A histidine on a helix of thiamine phosphate synthase, from Eubacteriales, lies amid the site considered here, with several arginines and a short loop nearby. Facing it is a 90-residue minibinder that presents an N-terminal loop and two helices.

Target sequence: MTMSTFKHIAISNRHLCGVPLPEQLRHLRGPVDMLILREKDLSPDRYRQLALRAQPVCQETGIQLICHTFVQIAEEIGCRSIHLPFPQFWKQRKTLGPFSTVGVSVHSIEEALRAQQAGANYVIASNIFATSCKEGLPGRGLSFLREMCRQTSLSVYALGGITDQNEGFIRQTGADGACRMSDYMR

Starting binder: NDEDDDFFRGFSPEIRAEKRAIHAKMEALENDFQDREKVILKAVGKQAKAEGLSKAETAALAKESLRPLFEEFTAGWKALLKEVKEVEAR

Every structure, and every gain, loss or tie described here, is estimated by computation rather than measured. Each step makes a substitution in the baseline, the best design so far.

## Step 1: W77E

What happens when W77E puts an acid on the binder's second helix? The variant comes out behind in the prediction. The tryptophan rests against target H15 and hydrogen-bonds to the backbone of target C17, whereas the glutamate variant cannot be placed reliably. Glutamate has neither the ring nor its NH donor, which may explain the loss.

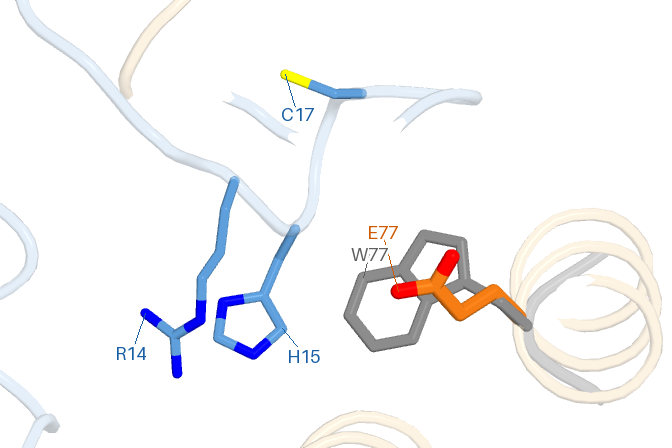
W77E overlaid on the earlier pose near target R14, H15 and C17, with the old side chain gray, the new one orange and target residues blue. Only one of the repeated predictions is pictured each time, with dashes for its possible hydrogen bonds; a bond that most other predictions lack is treated as absent in the text.

## Step 2: F7L

Can leucine stand in for phenylalanine in the binder's loop? F7L is predicted to diminish binding. F7 lies against target H15 and L16, and with leucine the binding geometry becomes uncertain. Hydrophobic character alone seems insufficient here.

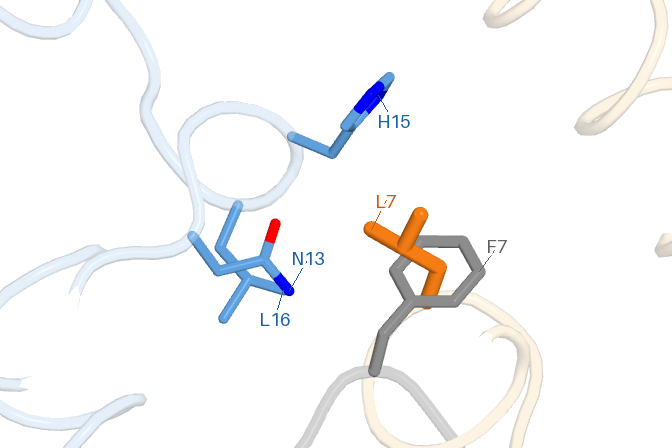
F7L beside target N13, H15 and L16.

## Step 3: R9K

How does R9K, which keeps the positive charge, compare? It comes out behind in the prediction. Binder R9 hydrogen-bonds to the backbone of target F129 and touches target T131 and G160. No dependable arrangement emerges for lysine, so arginine's reach or flat guanidinium group may matter beyond its charge.

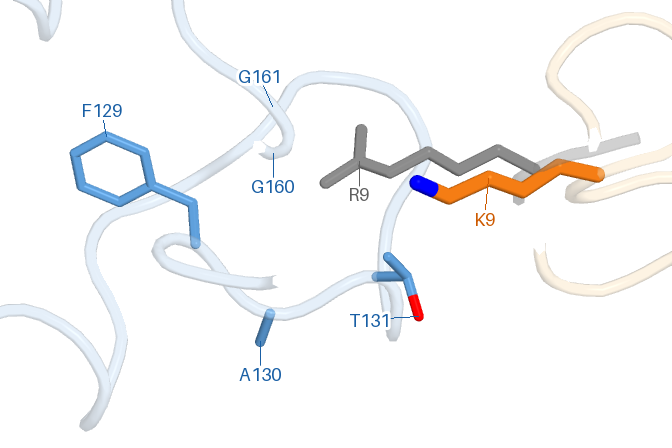
R9K with target F129, T131 and G160.

## Step 4: W77V

What about a small hydrophobic residue, as in W77V? This substitution is predicted to diminish binding, and it leaves the binder's position in doubt. Valine is probably too short to cover target H15 as tryptophan does, and its side chain cannot hydrogen-bond to target C17.

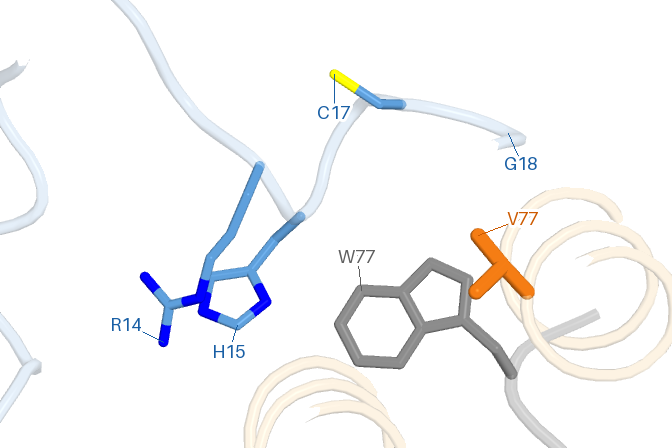
W77V near target R14, H15, C17 and G18.

## Step 5: D4W

How does the binder's loop respond to D4W? In the prediction, the variant falls behind the baseline. D4 hydrogen-bonds to target R38 through its own backbone, which tryptophan could do in principle, yet no trustworthy complex results. That contact alone does not explain the outcome, though the added bulk might disturb the loop.

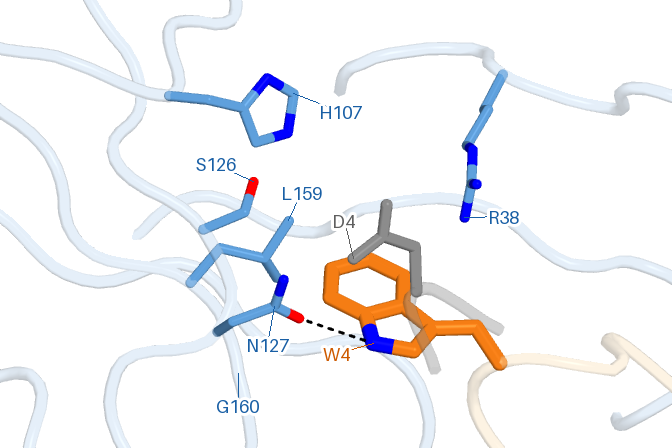
D4W among target R38, H107, S126 and L159.

## Step 6: W77Y

Does another aromatic ring serve, with W77Y? Tyrosine comes out behind in the prediction, without a well-defined fit. Since glutamate and valine also trail, the indole's particular shape probably lets binder W77 meet target H15 while reaching the backbone of target C17.

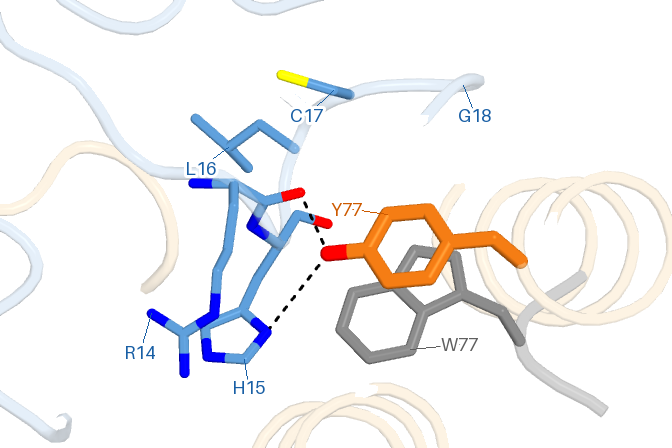
W77Y alongside target R14 through G18.

## Step 7: R9V

What does shortening a loop side chain through R9V do? It is predicted to diminish binding, and the new contacts cannot be read reliably. Valine and lysine both lack the guanidinium group, consistent with arginine being better suited to the backbone of target F129 and the surface at target T131 and G160.

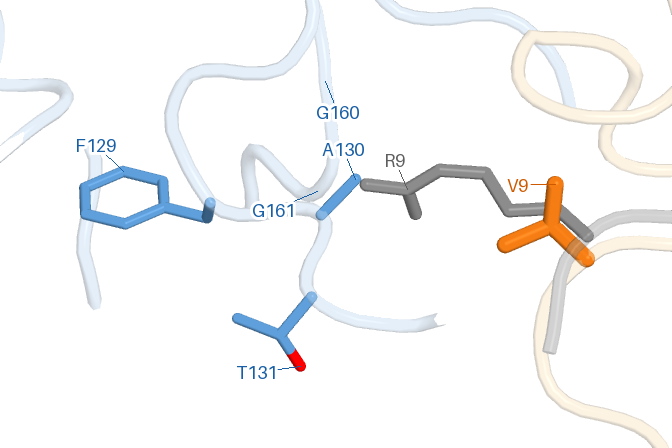
R9V near target F129, T131 and G160.

## Step 8: D6M

Is there anything to gain from making the loop more hydrophobic with D6M? The prediction puts it behind. Binder D6 nestles against target M181 and S182, hydrogen-bonding to the serine's side chain and backbone. The variant has no settled placement, plausibly because methionine is a poor hydrogen-bond acceptor.

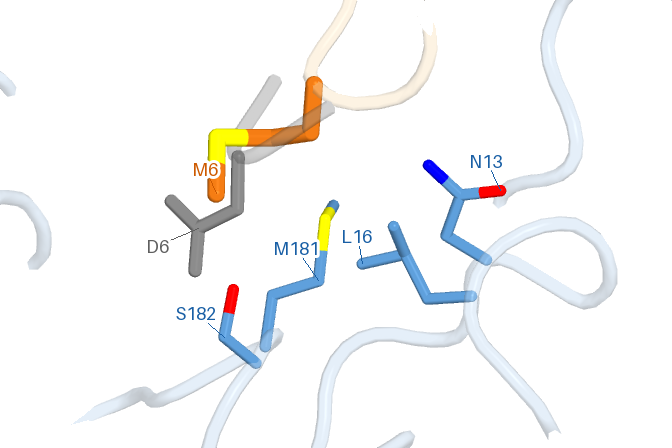
D6M with target N13, L16, M181 and S182.

## Step 9: E30K

What follows when E30K reverses a charge on the binder's first helix? The reversal is predicted to diminish binding. E30 leans on target R14 and forms a salt bridge with it, despite lying near the acidic target D41. Lysine yields no convincing complex, suggesting that pairing with R14 matters more than easing repulsion from D41. The starting design is still the baseline.

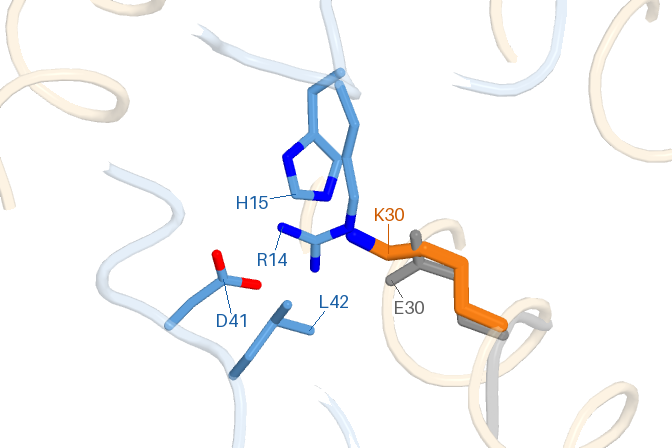
E30K overlaid on the earlier pose, with target R14, H15, D41 and L42.

## Step 10: H23S

How does a smaller polar residue fare on the first helix? H23S comes out ahead in the prediction and becomes the baseline. The histidine touches and hydrogen-bonds to target H15, while serine keeps only the packing. Elsewhere, binder D5 now meets target M181, and binder W77 meets target R14. Less bulk may let the surrounding surfaces settle together.

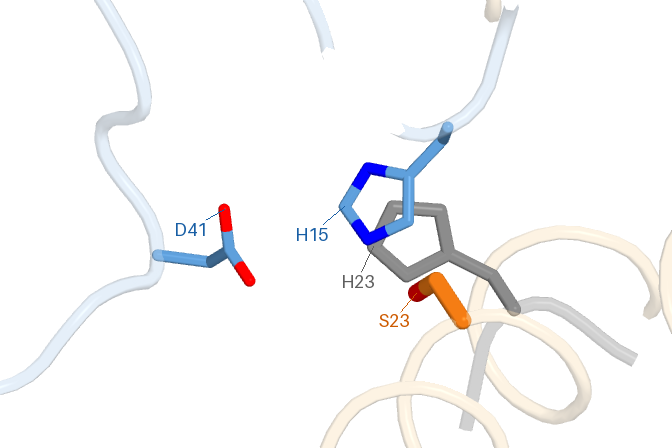
H23S facing target H15 and D41.

## Step 11: L81H

What does L81H, a polar ring on the second helix, bring? It is predicted to boost binding greatly and is carried forward. Leucine contacts target G18. Histidine retains that contact, extends it to target C17 and hydrogen-bonds to the backbone of target L16, likely satisfying a polar group that leucine cannot.

Binder D6, F33 and F73 also gain packing against target L16, R53 and P20, respectively. In exchange, binder D5 loses a salt bridge to target R38 and its contact with target M181, and D6 no longer packs against target S182.

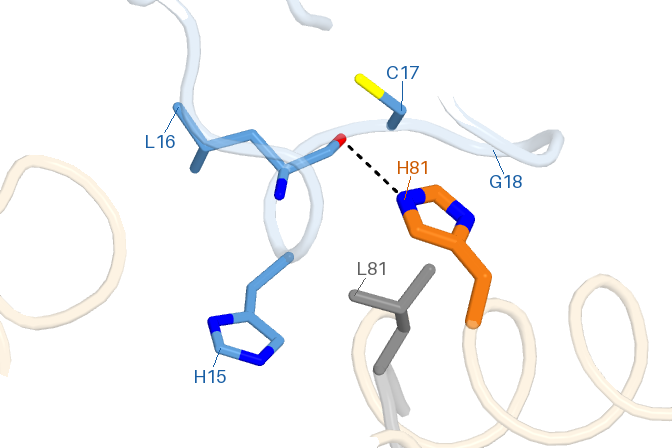
L81H beside target H15, L16, C17 and G18.

## Step 12: F73I

Can a branched side chain replace a ring in F73I? The variant comes out behind in the prediction and is set aside. Binder F73 lies on target P20, but isoleucine makes no lasting contact. Binder K78 picks up target V19, while binder D6 loses its bond to the backbone of target S182. Aromatic rings often stack well on proline, which may be what isoleucine misses.

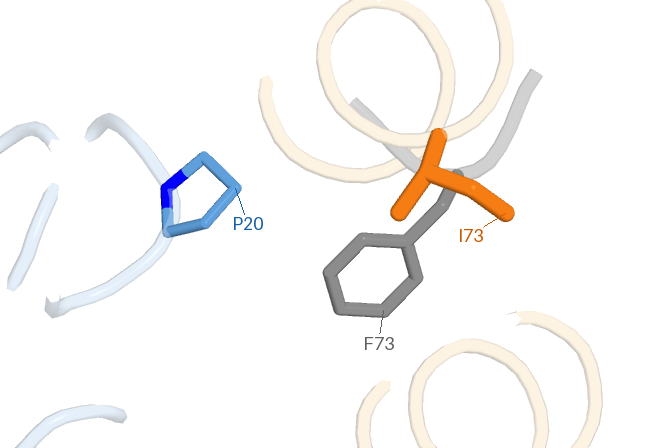
F73I next to target P20.

## Step 13: F70E

What comes of trading a ring for an acid with F70E? It is predicted to boost binding and joins the baseline. Neither residue touches the target consistently, so the effect appears indirect and its cause is unclear. Binder Q34 gains a hydrogen bond to the backbone of target R46, and binder K38 and K78 reach target Q49 and V19, respectively. Binder D6 gives up its bond to the backbone of target S182.

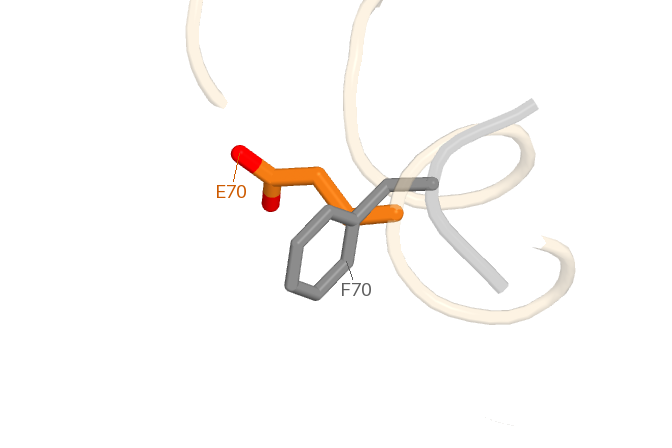
F70E, with no target residue close enough to be drawn.

## Step 14: E37N

Does removing a charge through E37N matter? The variant comes out about level in the prediction, so the baseline keeps E37. The glutamate only grazes target R53, and asparagine has no persistent partner, suggesting that little is at stake here.

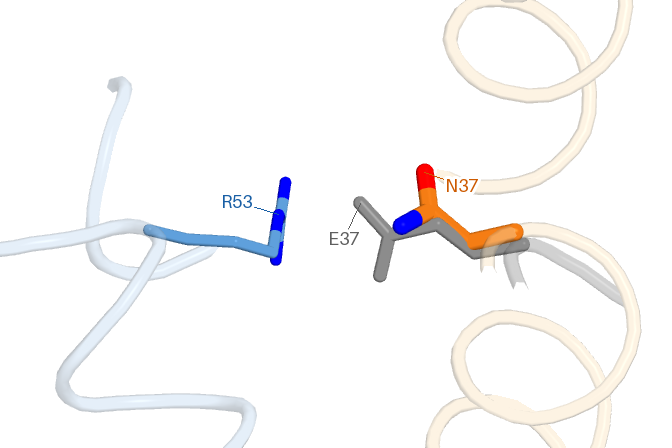
E37N near target R53.

## Step 15: F7H

How does a polar ring do in the binder's loop, with F7H? The substitution is predicted to diminish binding and is not kept. Histidine stays against target L16 but loses target H15. Binder M26 also leaves H15, and binder D6 stops packing against target L16 and M181, although the backbone of binder Q34 gains a bond to target Q49. Taken with F7L, this suggests that the position prefers a side chain both aromatic and nonpolar.

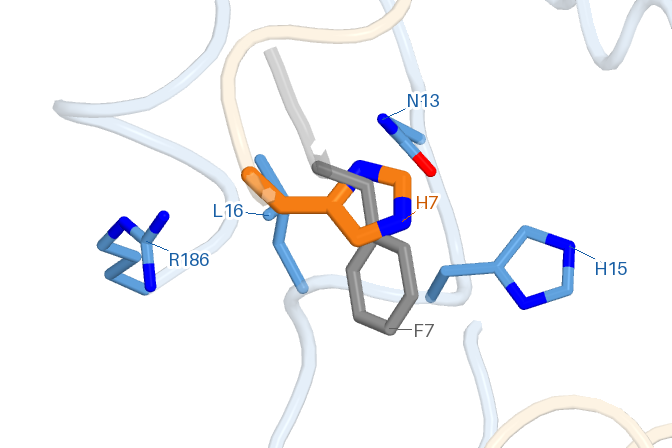
F7H with target N13, H15, L16 and R186.

## The resulting design

The best design carries H23S+L81H+F70E and comes out far ahead of the start in the prediction.

Final binder: NDEDDDFFRGFSPEIRAEKRAISAKMEALENDFQDREKVILKAVGKQAKAEGLSKAETAALAKESLRPLEEEFTAGWKALHKEVKEVEAR

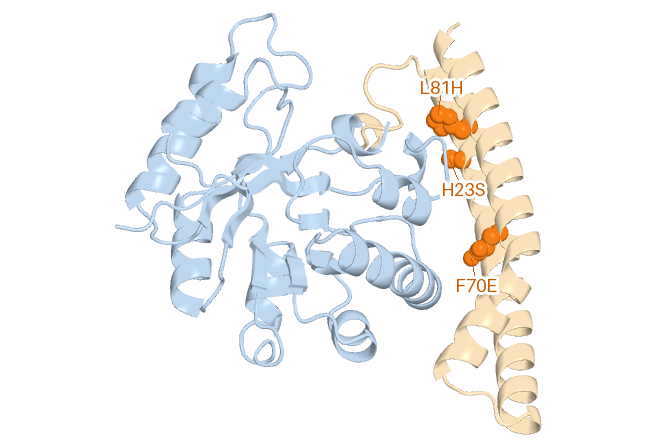
The whole final complex, with the target pale blue, the binder pale orange and side chains that differ from the start as orange spheres.

What does this target want from a binder? Along target R14 to P20, the predictions favor rings: phenylalanine at binder positions 7 and 73 for packing, and W77 and H81 for packing combined with hydrogen bonds to the target's backbone. Beside target H15 they prefer a small serine to histidine at binder position 23, and away from direct contact, glutamate to phenylalanine at 70.

Polar partners complete the modelled interface: binder E30 for target R14, binder D6 for target S182, binder N31, Q34 and D35 for target R46, and binder K38 for target D45. The predictions disfavor shrinking the binder's F7, F73 or W77, reversing the charge at 30, or placing methionine at 6. They also favor keeping binder D4 and R9, although these are varied only in the starting design and are not among the final contacts.